Designing a nanobody against a bacterial STAS domain

The target is a bacterial STAS domain-containing protein, possibly one domain of a longer chain. The binder is a 123-residue nanobody, numbered sequentially along its chain.

Target sequence: MSHIERKDGVVTMKPGVDIVASQCVGLKKEFLEIINSGEKKISIDLSETEMIDSSGIGLLISIRNSLANNGGGEIELIHLSDDLRQLFKVMRLDNHFTIR

Starting nanobody: QVQLVESGGGLVQAGGSLRLSCAASESTSGIASMGWFRQAPGPEREFVATILLNPGYTYYRNSVKGRFTISRDNAKNTVYLQMNNMKPEDTAVYYCAASEGYTLRKEANWEYWGQGTQVTVSS

Co-folded model of the target and the binder:
């Protein structure tokens, strides 16, 4: 179940699912609605995300680019599992996102 | 549906080498990760090595780094595990696994599993 919290000028969005091809259309729609509403800082809570595939990586990069094109700042990823944290390092994705 | 078949297991003396093969029954175009797990007597399989298909990044259990190498042959839909300088603690049933997502070491994230091949290292 996705969840959105707004606090201190940051929108925290928790997908609540794996970020894989079957989920990407719905997740993209949710993120674009956040960006189009004028939000400038997005945090993505990955606490209920165990897996990501190539479509999911592409989605995260697309969202980062869309936020930048709309005058937004940074995308932050939080609460990654140890496995996902290591995966992002192996794939050199920590150069594209702030990982906390 | 992807089916995985391991081969190359057997008996080897400590310090020796074995090469395991894992053949996929069909194209791996929908597969993002392939890897090897092993199970000695006990309830859980232990992570050994992962290769992320495209671009080919690899990741290893610390105890096998420098001794084991995972590789792939795209033309044959086959992944290999080259095991060098083997030790008695490497004795286990080795399983090939595959996932449609990118994953490294967490057993629960792997959807497809082979039947296993026995590897025994004598001292």
């Amino acid at each position: 179940m996705s969840h959105i919290e707004r606090k201190d000028g940051v929108v925290t969005m928790k997908p609540g699912v794996d970020i894989v091809a079957s989920q990407c259309v719905g997740l993209k729609k949710e993120f674009l609605e956040i960006i189009n509403s004028g939000e400038k800082k997005i945090s993505i809570d990955l606490s209920e995300t165990e897996m990501i595939d190539s479509s999911g990586i592409g989605l995260l990069i697309s969202i980062r680019n869309s936020l930048a094109n709309n005058g937004g700042g940074e995308i932050e990823l939080i609460h990654l599992s140890d496995d996902l944290r290591q995966l992002f390092k192996v794939m050199r994705l920590d150069n594209h996102f702030t990982i906390r | 549906q992807v089916q995985l078949v391991e081969s190359g297991g057997g008996l080897v003396q400590a310090g020796g080498s074995l090469r395991l093969s894992c053949a996929a029954s069909e194209s791996t175009s929908g597969i993002a990760s392939m890897g090897w797990f092993r199970q000695a007597p006990g309830p859980e399989r232990e992570f050994v090595a992962t290769i992320l298909l495209n671009p080919g990044y690899t990741y290893y259990r610390n105890s096998v780094k420098g001794r084991f190498t995972i590789s792939r042959d795209n033309a044959k839909n086959t992944v290999y595990l080259q095991m060098n300088n083997m030790k008695p603690e490497d004795t286990a049933v080795y399983y090939c696994a595959a996932s449609e997502g990118y994953t490294l070491r967490k057993e629960a994230n792997w959807e497809y599993w082979g039947q296993g091949t026995q590897v025994t290292v004598s001292s």

The target's site combines a loop, Glu50 to Asp53, with helical residues Ser54, Ile57, Asp83, Gln86, Leu87, Val90 and Met91. The nanobody initially meets it through CDR2 and CDR3. All structures and binding effects here are computed, not measured. Each trial mutates the parent, meaning the best design so far.

Trial 1. How does binding shift, if at all, with N109I?

Result: Predicted binding shifts downward. In CDR3, Asn109 rests against target Met51. Isoleucine might seem a natural partner for methionine, but the variant cannot be placed reliably, so contacts offer no explanation.

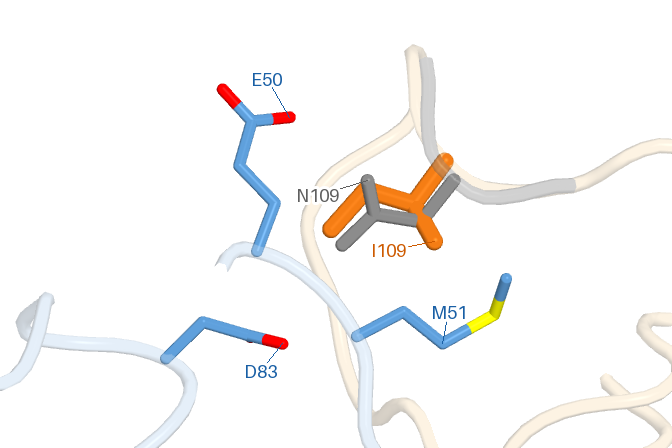
N109I beside target Glu50, Met51 and Asp83, with the old side chain gray, the new one orange and target residues blue. Each close-up shows one of several predicted models, with close polar atoms joined by dashes; the description keeps to bonds found in a majority of the models.

Trial 2. What would you expect from Y57F/L104A/K106N?

Result: Expect much weaker binding. In the parent, CDR2's Tyr57 covers target Val90 and Met91, while in CDR3 Leu104 meets target Gln86 and Leu87 and Lys106 forms a salt bridge with target Glu50. The variant's pose is uncertain, and the loss of a hydroxyl, hydrophobic bulk and a charge cannot be judged separately.

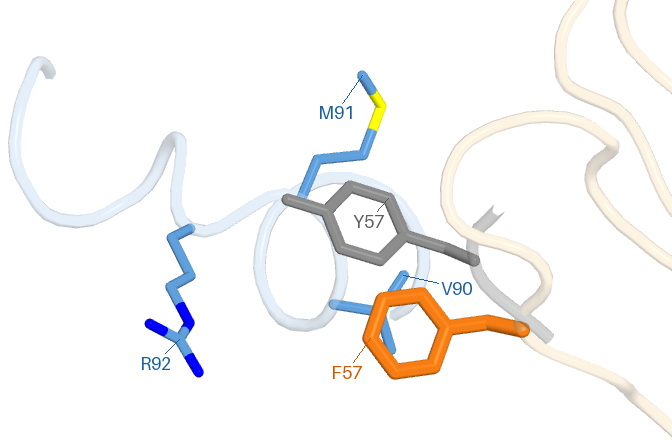
Y57F with target Val90, Met91 and Arg92.

Trial 3. Does Y59N/L104N strengthen the hold on the target?

Result: No, predicted binding gets much weaker. CDR2's Tyr59 and CDR3's Leu104 both lean on target Gln86. Small polar replacements may cover this helix poorly, though no dependable pose emerges to confirm it.

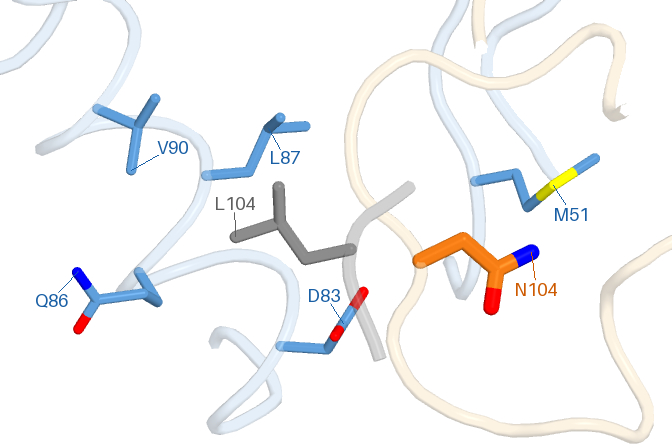
L104N overlaid on the parent's pose, with target Met51, Asp83, Gln86, Leu87 and Val90.

Trial 4. Which way does binding move with Y102W?

Result: It moves downward in the prediction. CDR3's Tyr102 makes a backbone-to-backbone hydrogen bond with target Ile52 and nestles among target Asp53, Ser54, Ile57, Leu87 and Met91. Tryptophan may be too bulky here, although its placement is unresolved.

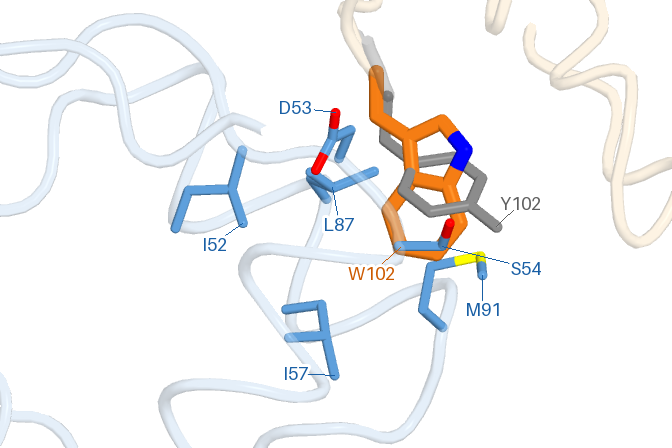
Y102W among target Ile52, Asp53, Ser54, Ile57, Leu87 and Met91.

Trial 5. What should we expect if L104I is applied?

Result: Expect far weaker binding. Leu104 lies against target Gln86 and Leu87, and its backbone hydrogen-bonds to target Asp83. Isoleucine is equally large but branches nearer the backbone. With no trustworthy pose, a need for leucine's shape remains an inference.

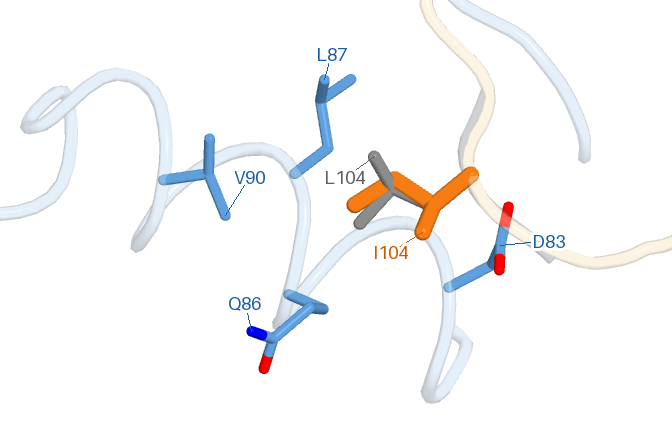
L104I with target Asp83, Gln86, Leu87 and Val90.

Trial 6. Does Y102A/K106S/N109L tighten the grip?

Result: No, the modelled grip is much weaker. The mutations remove the ring at the site's center and the charge facing target Glu50, and alter a neighbor of target Met51. Any could contribute, and the variant finds no convincing placement.

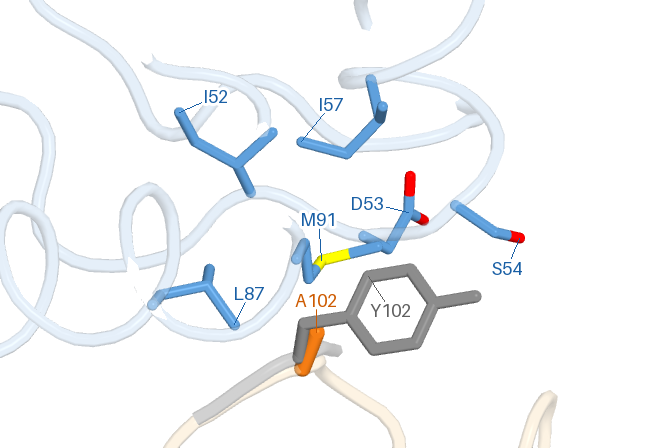
Y102A with target Ile52, Asp53, Ser54, Ile57, Leu87 and Met91.

Trial 7. How does binding respond to R105K?

Result: Predicted binding stays about the same. Both arginine and lysine at this CDR3 position hydrogen-bond to target Asp83 through the backbone, which probably explains why the swap matters little. The parent stays.

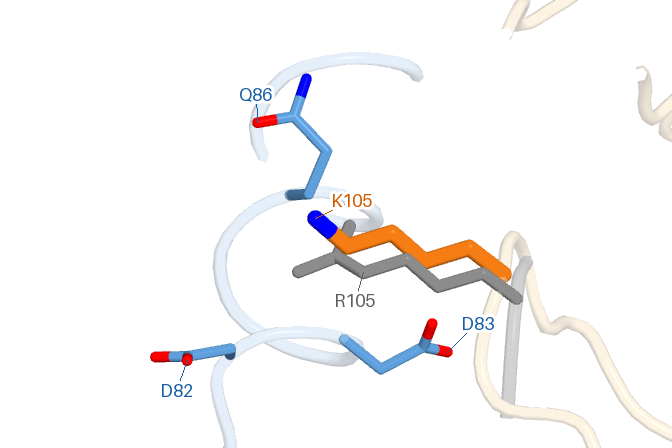
R105K near target Asp82, Asp83 and Gln86.

Trial 8. What would you expect from Y102R?

Result: Expect a large drop in binding. Arginine brings a charge to where tyrosine meets the target's hydrophobic Ile57, Leu87 and Met91. Burying it would probably be costly, even near target Asp53, but the pose is too uncertain to tell.

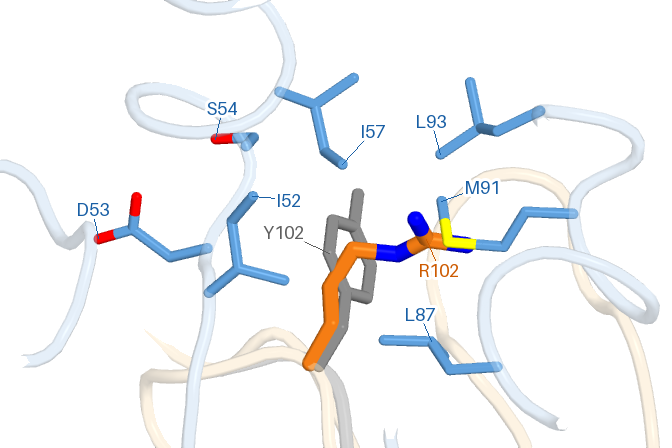
Y102R overlaid on the parent's pose, with target Ile52, Asp53, Ser54, Ile57, Leu87, Met91 and Leu93.

Trial 9. Does A32E strengthen binding?

Result: Yes, predicted binding is much stronger, and this becomes the parent. CDR1's Ala32 has no lasting contact with the target. Glutamate reaches target Asp53 and Ser54, hydrogen-bonding to both the side chain and backbone of the serine. These bonds apparently outweigh the like charge of nearby Asp53.

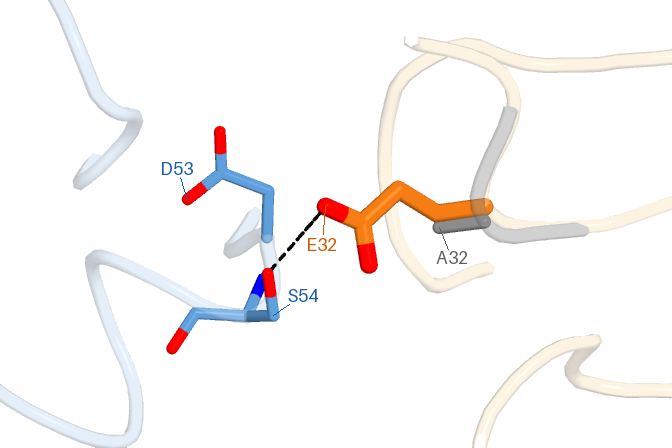
A32E with target Asp53 and Ser54.

Trial 10. How does binding shift with G101A?

Result: It shifts upward in the prediction, and the mutation is kept. CDR3's Gly101 only grazes target Met51, Ile52 and Asp53, whereas alanine settles against Met51. The methyl group likely adds hydrophobic contact and may also stiffen the loop.

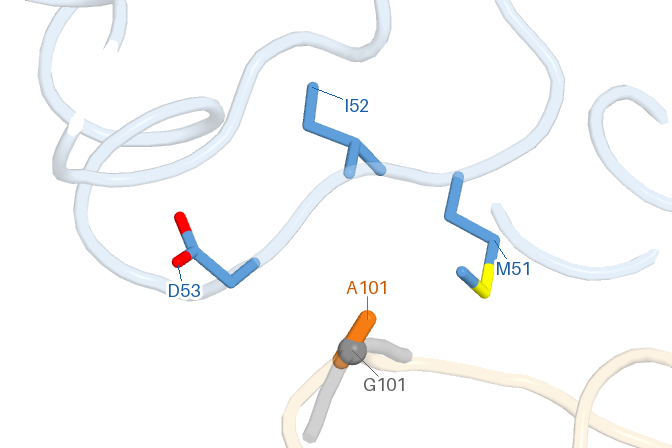
G101A beside target Met51, Ile52 and Asp53.

Trial 11. What should we expect from Y102L/R105T?

Result: Expect stronger binding, and both mutations carry forward. Leu102 keeps the backbone bond to target Ile52 and contact with target Asp53, Leu87 and Met91, but gives up target Ser54 and Ile57. Arg105 by now only skims target Asp83 and Gln86, while Thr105 bonds to Asp83 through both backbone and hydroxyl.

The binder's Leu104 also regains its backbone bond to that aspartate, and its Glu32 no longer sits so close to the charge of target Asp53. Neither mutation can take sole credit.

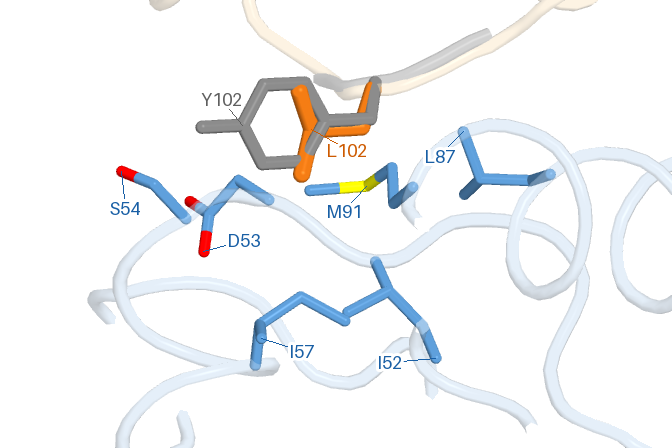
Y102L among target Ile52, Asp53, Ser54, Ile57, Leu87 and Met91.

Trial 12. Does L52F/Y59W improve the hold?

Result: No, the computed hold is far weaker. In CDR2, Phe52 touches target Leu87 and Met91 just as leucine does. Trp59 keeps target Gln86 but loses Val90, which Tyr59 now reaches. The binder's Leu102 also loses target Met91. The larger side chains may disturb the fit, despite a new backbone bond from the binder's Lys106 to target Asp83.

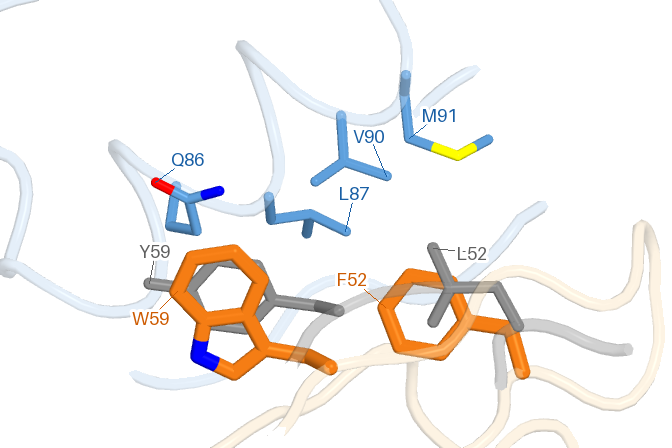
L52F/Y59W with target Gln86, Leu87, Val90 and Met91.

Trial 13. Which way does binding go with S29L/Y57I/T103S?

Result: Predicted binding goes up, and all three mutations join the parent. CDR1's position 29 makes no stable target contact before or after. Ile57 covers target Val90 and Met91 as tyrosine does. CDR3's Ser103 gives up threonine's hydrogen bond to target Asp83 and just brushes target Met51.

Elsewhere in the binder, Lys106 gains a backbone bond to target Asp83, Leu52 loses target Leu87, and Glu32 again approaches the charge of target Asp53. These mixed changes do not clearly explain the gain.

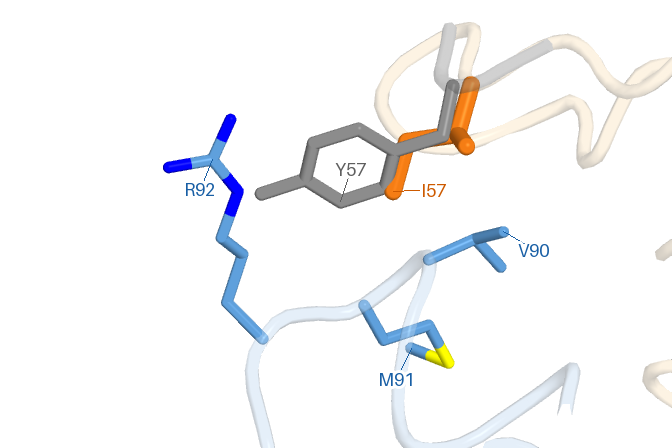
Y57I with target Val90, Met91 and Arg92.

Trial 14. What would you expect if Y59S is applied?

Result: Expect much weaker binding. Tyr59 lies across target Gln86 and Val90, and serine hardly reaches either. Both have a hydroxyl, so the loss probably reflects the missing ring and its reach.

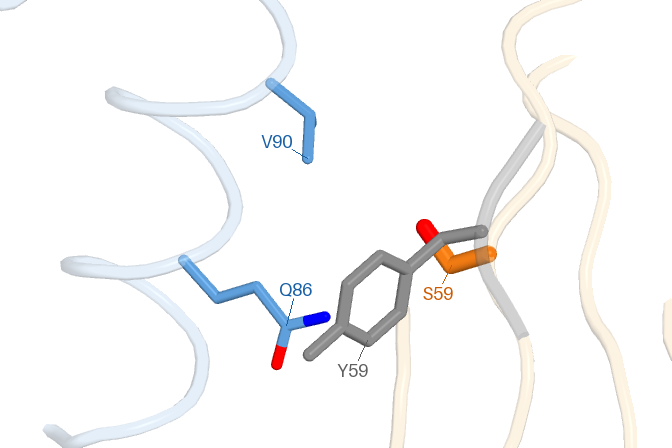
Y59S with target Gln86 and Val90.

Trial 15. Does Y59E/T105K strengthen binding?

Result: No, predicted binding falls sharply. A charge replaces the ring over target Gln86 and Val90, and the threonine hydroxyl that bonds to target Asp83 disappears. The variant has no reliable pose. Lysine is tolerated at 105 in trial 7, but there it replaces arginine in a different parent.

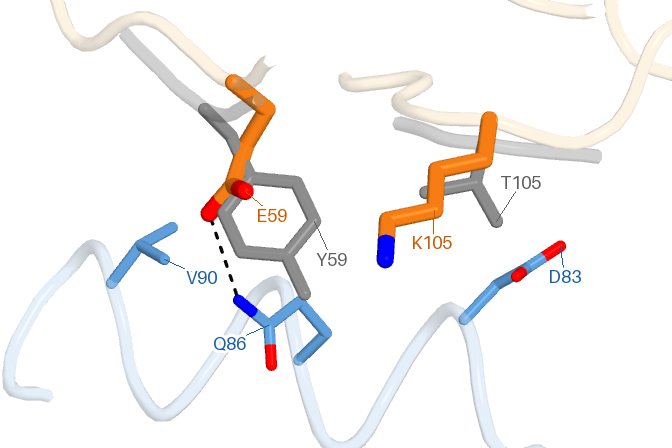
Y59E/T105K with target Asp83, Gln86 and Val90.

Trial 16. How does binding change with S103L?

Result: It drops steeply in the prediction. Leucine presses against target Met51, which serine only brushes, and the binder's Leu104 gains contact with target Val90. The added contacts do not explain the loss, though the bulk may strain CDR3.

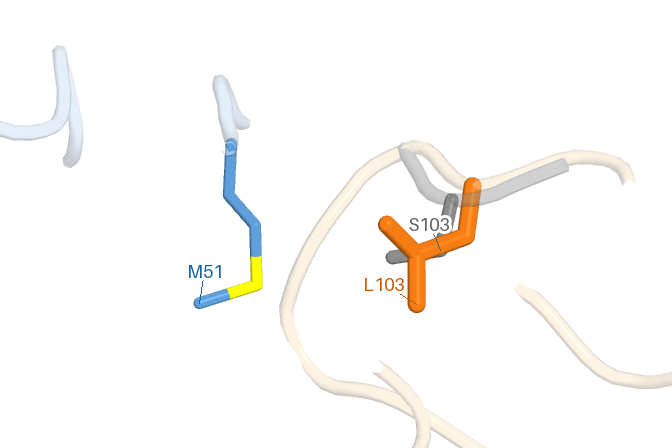
S103L beside target Met51.

Trial 17. What should we expect from N109Q?

Result: Expect weaker binding. Glutamine keeps asparagine's contact with target Met51 and adds a hydrogen bond to the backbone of target Glu50. However, the binder's Lys106 loses its salt bridge to Glu50 and its backbone bond to target Asp83, now merely resting against the latter. The longer amide seems to cost more than it adds.

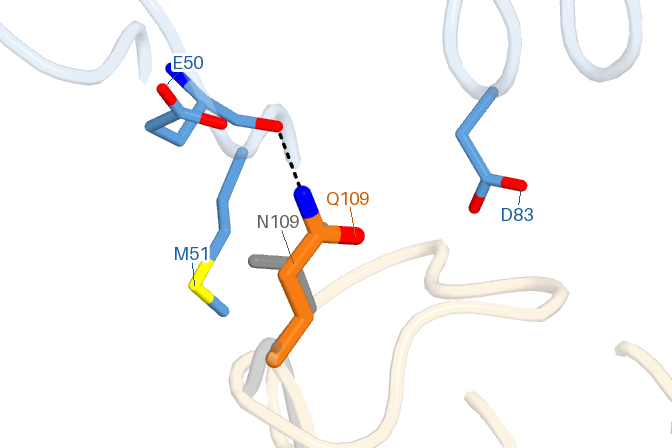
N109Q with target Glu50, Met51 and Asp83.

Trial 18. Does Y59A/E100W tighten the hold?

Result: No, the modelled hold is much weaker. Ala59 loses target Gln86 and scarcely reaches target Val90. In CDR3, position 100 only grazes target Asp53 as either residue. Losing the tyrosine ring is a plausible cause, given trial 14, but tryptophan's effect is not isolated.

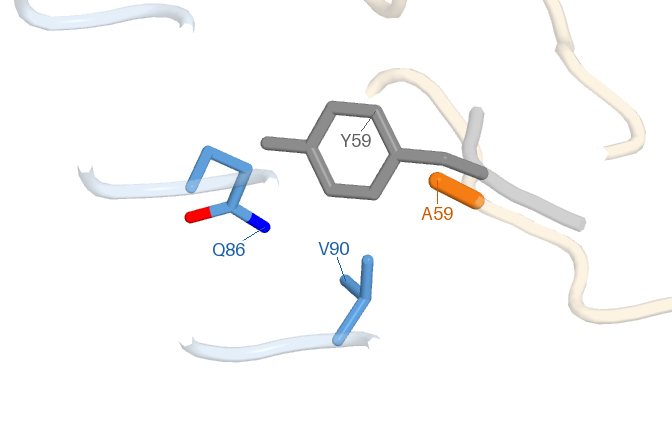
Y59A with target Gln86 and Val90.

Trial 19. How does binding shift with A101P/N109T/E111K?

Result: Predicted binding shifts far downward. In the parent's CDR3, Ala101 and Asn109 sit against target Met51, and Glu111 lightly touches it. Proline's rigidity, threonine's branching or the charge reversal could each unsettle the loop, and no clear pose emerges to distinguish them.

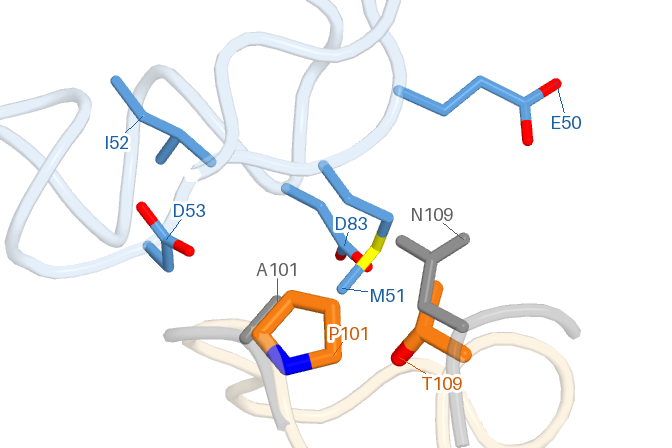
A101P/N109T with target Glu50, Met51, Ile52, Asp53 and Asp83.

The best design overall comes from trial 13 and carries S29L/A32E/Y57I/G101A/Y102L/T103S/R105T. Its interface is confidently modelled, and its predicted binding is far stronger than the starting nanobody's.

Final nanobody: QVQLVESGGGLVQAGGSLRLSCAASESTLGIESMGWFRQAPGPEREFVATILLNPGITYYRNSVKGRFTISRDNAKNTVYLQMNNMKPEDTAVYYCAASEALSLTKEANWEYWGQGTQVTVSS

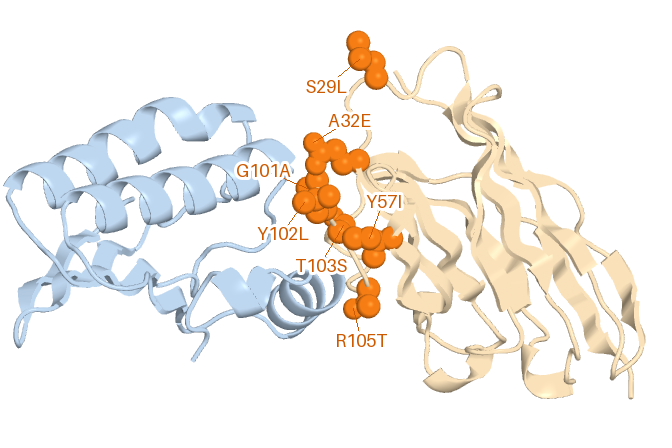
The final complex, with the target pale blue, the binder pale orange and side chains that differ from the start as orange spheres.

What does this target want from a binder? The predictions favor well-fitted hydrophobic cover for its Leu87, Val90 and Met91, supplied by the binder's Leu52, Ile57, Tyr59, Leu102 and Leu104. Tyrosine at 59 and leucine at 104 look especially hard to replace. Position 102 accommodates tyrosine or leucine, with its backbone bonded to target Ile52.

Around that patch, the predictions favor polar anchors: binder Glu32 for target Ser54, binder Lys106 for target Glu50, and the binder's backbone at 104 to 106, plus the Thr105 hydroxyl, for target Asp83. Beside target Met51, they favor compact residues, namely Ala101, Ser103 and Asn109.

They disfavor shrinking 59, putting arginine or tryptophan at 102, placing leucine at 103, swapping 104 to isoleucine, and changing 109 to isoleucine or glutamine. Extra contact alone is a poor guide, especially when it comes at the expense of an existing anchor.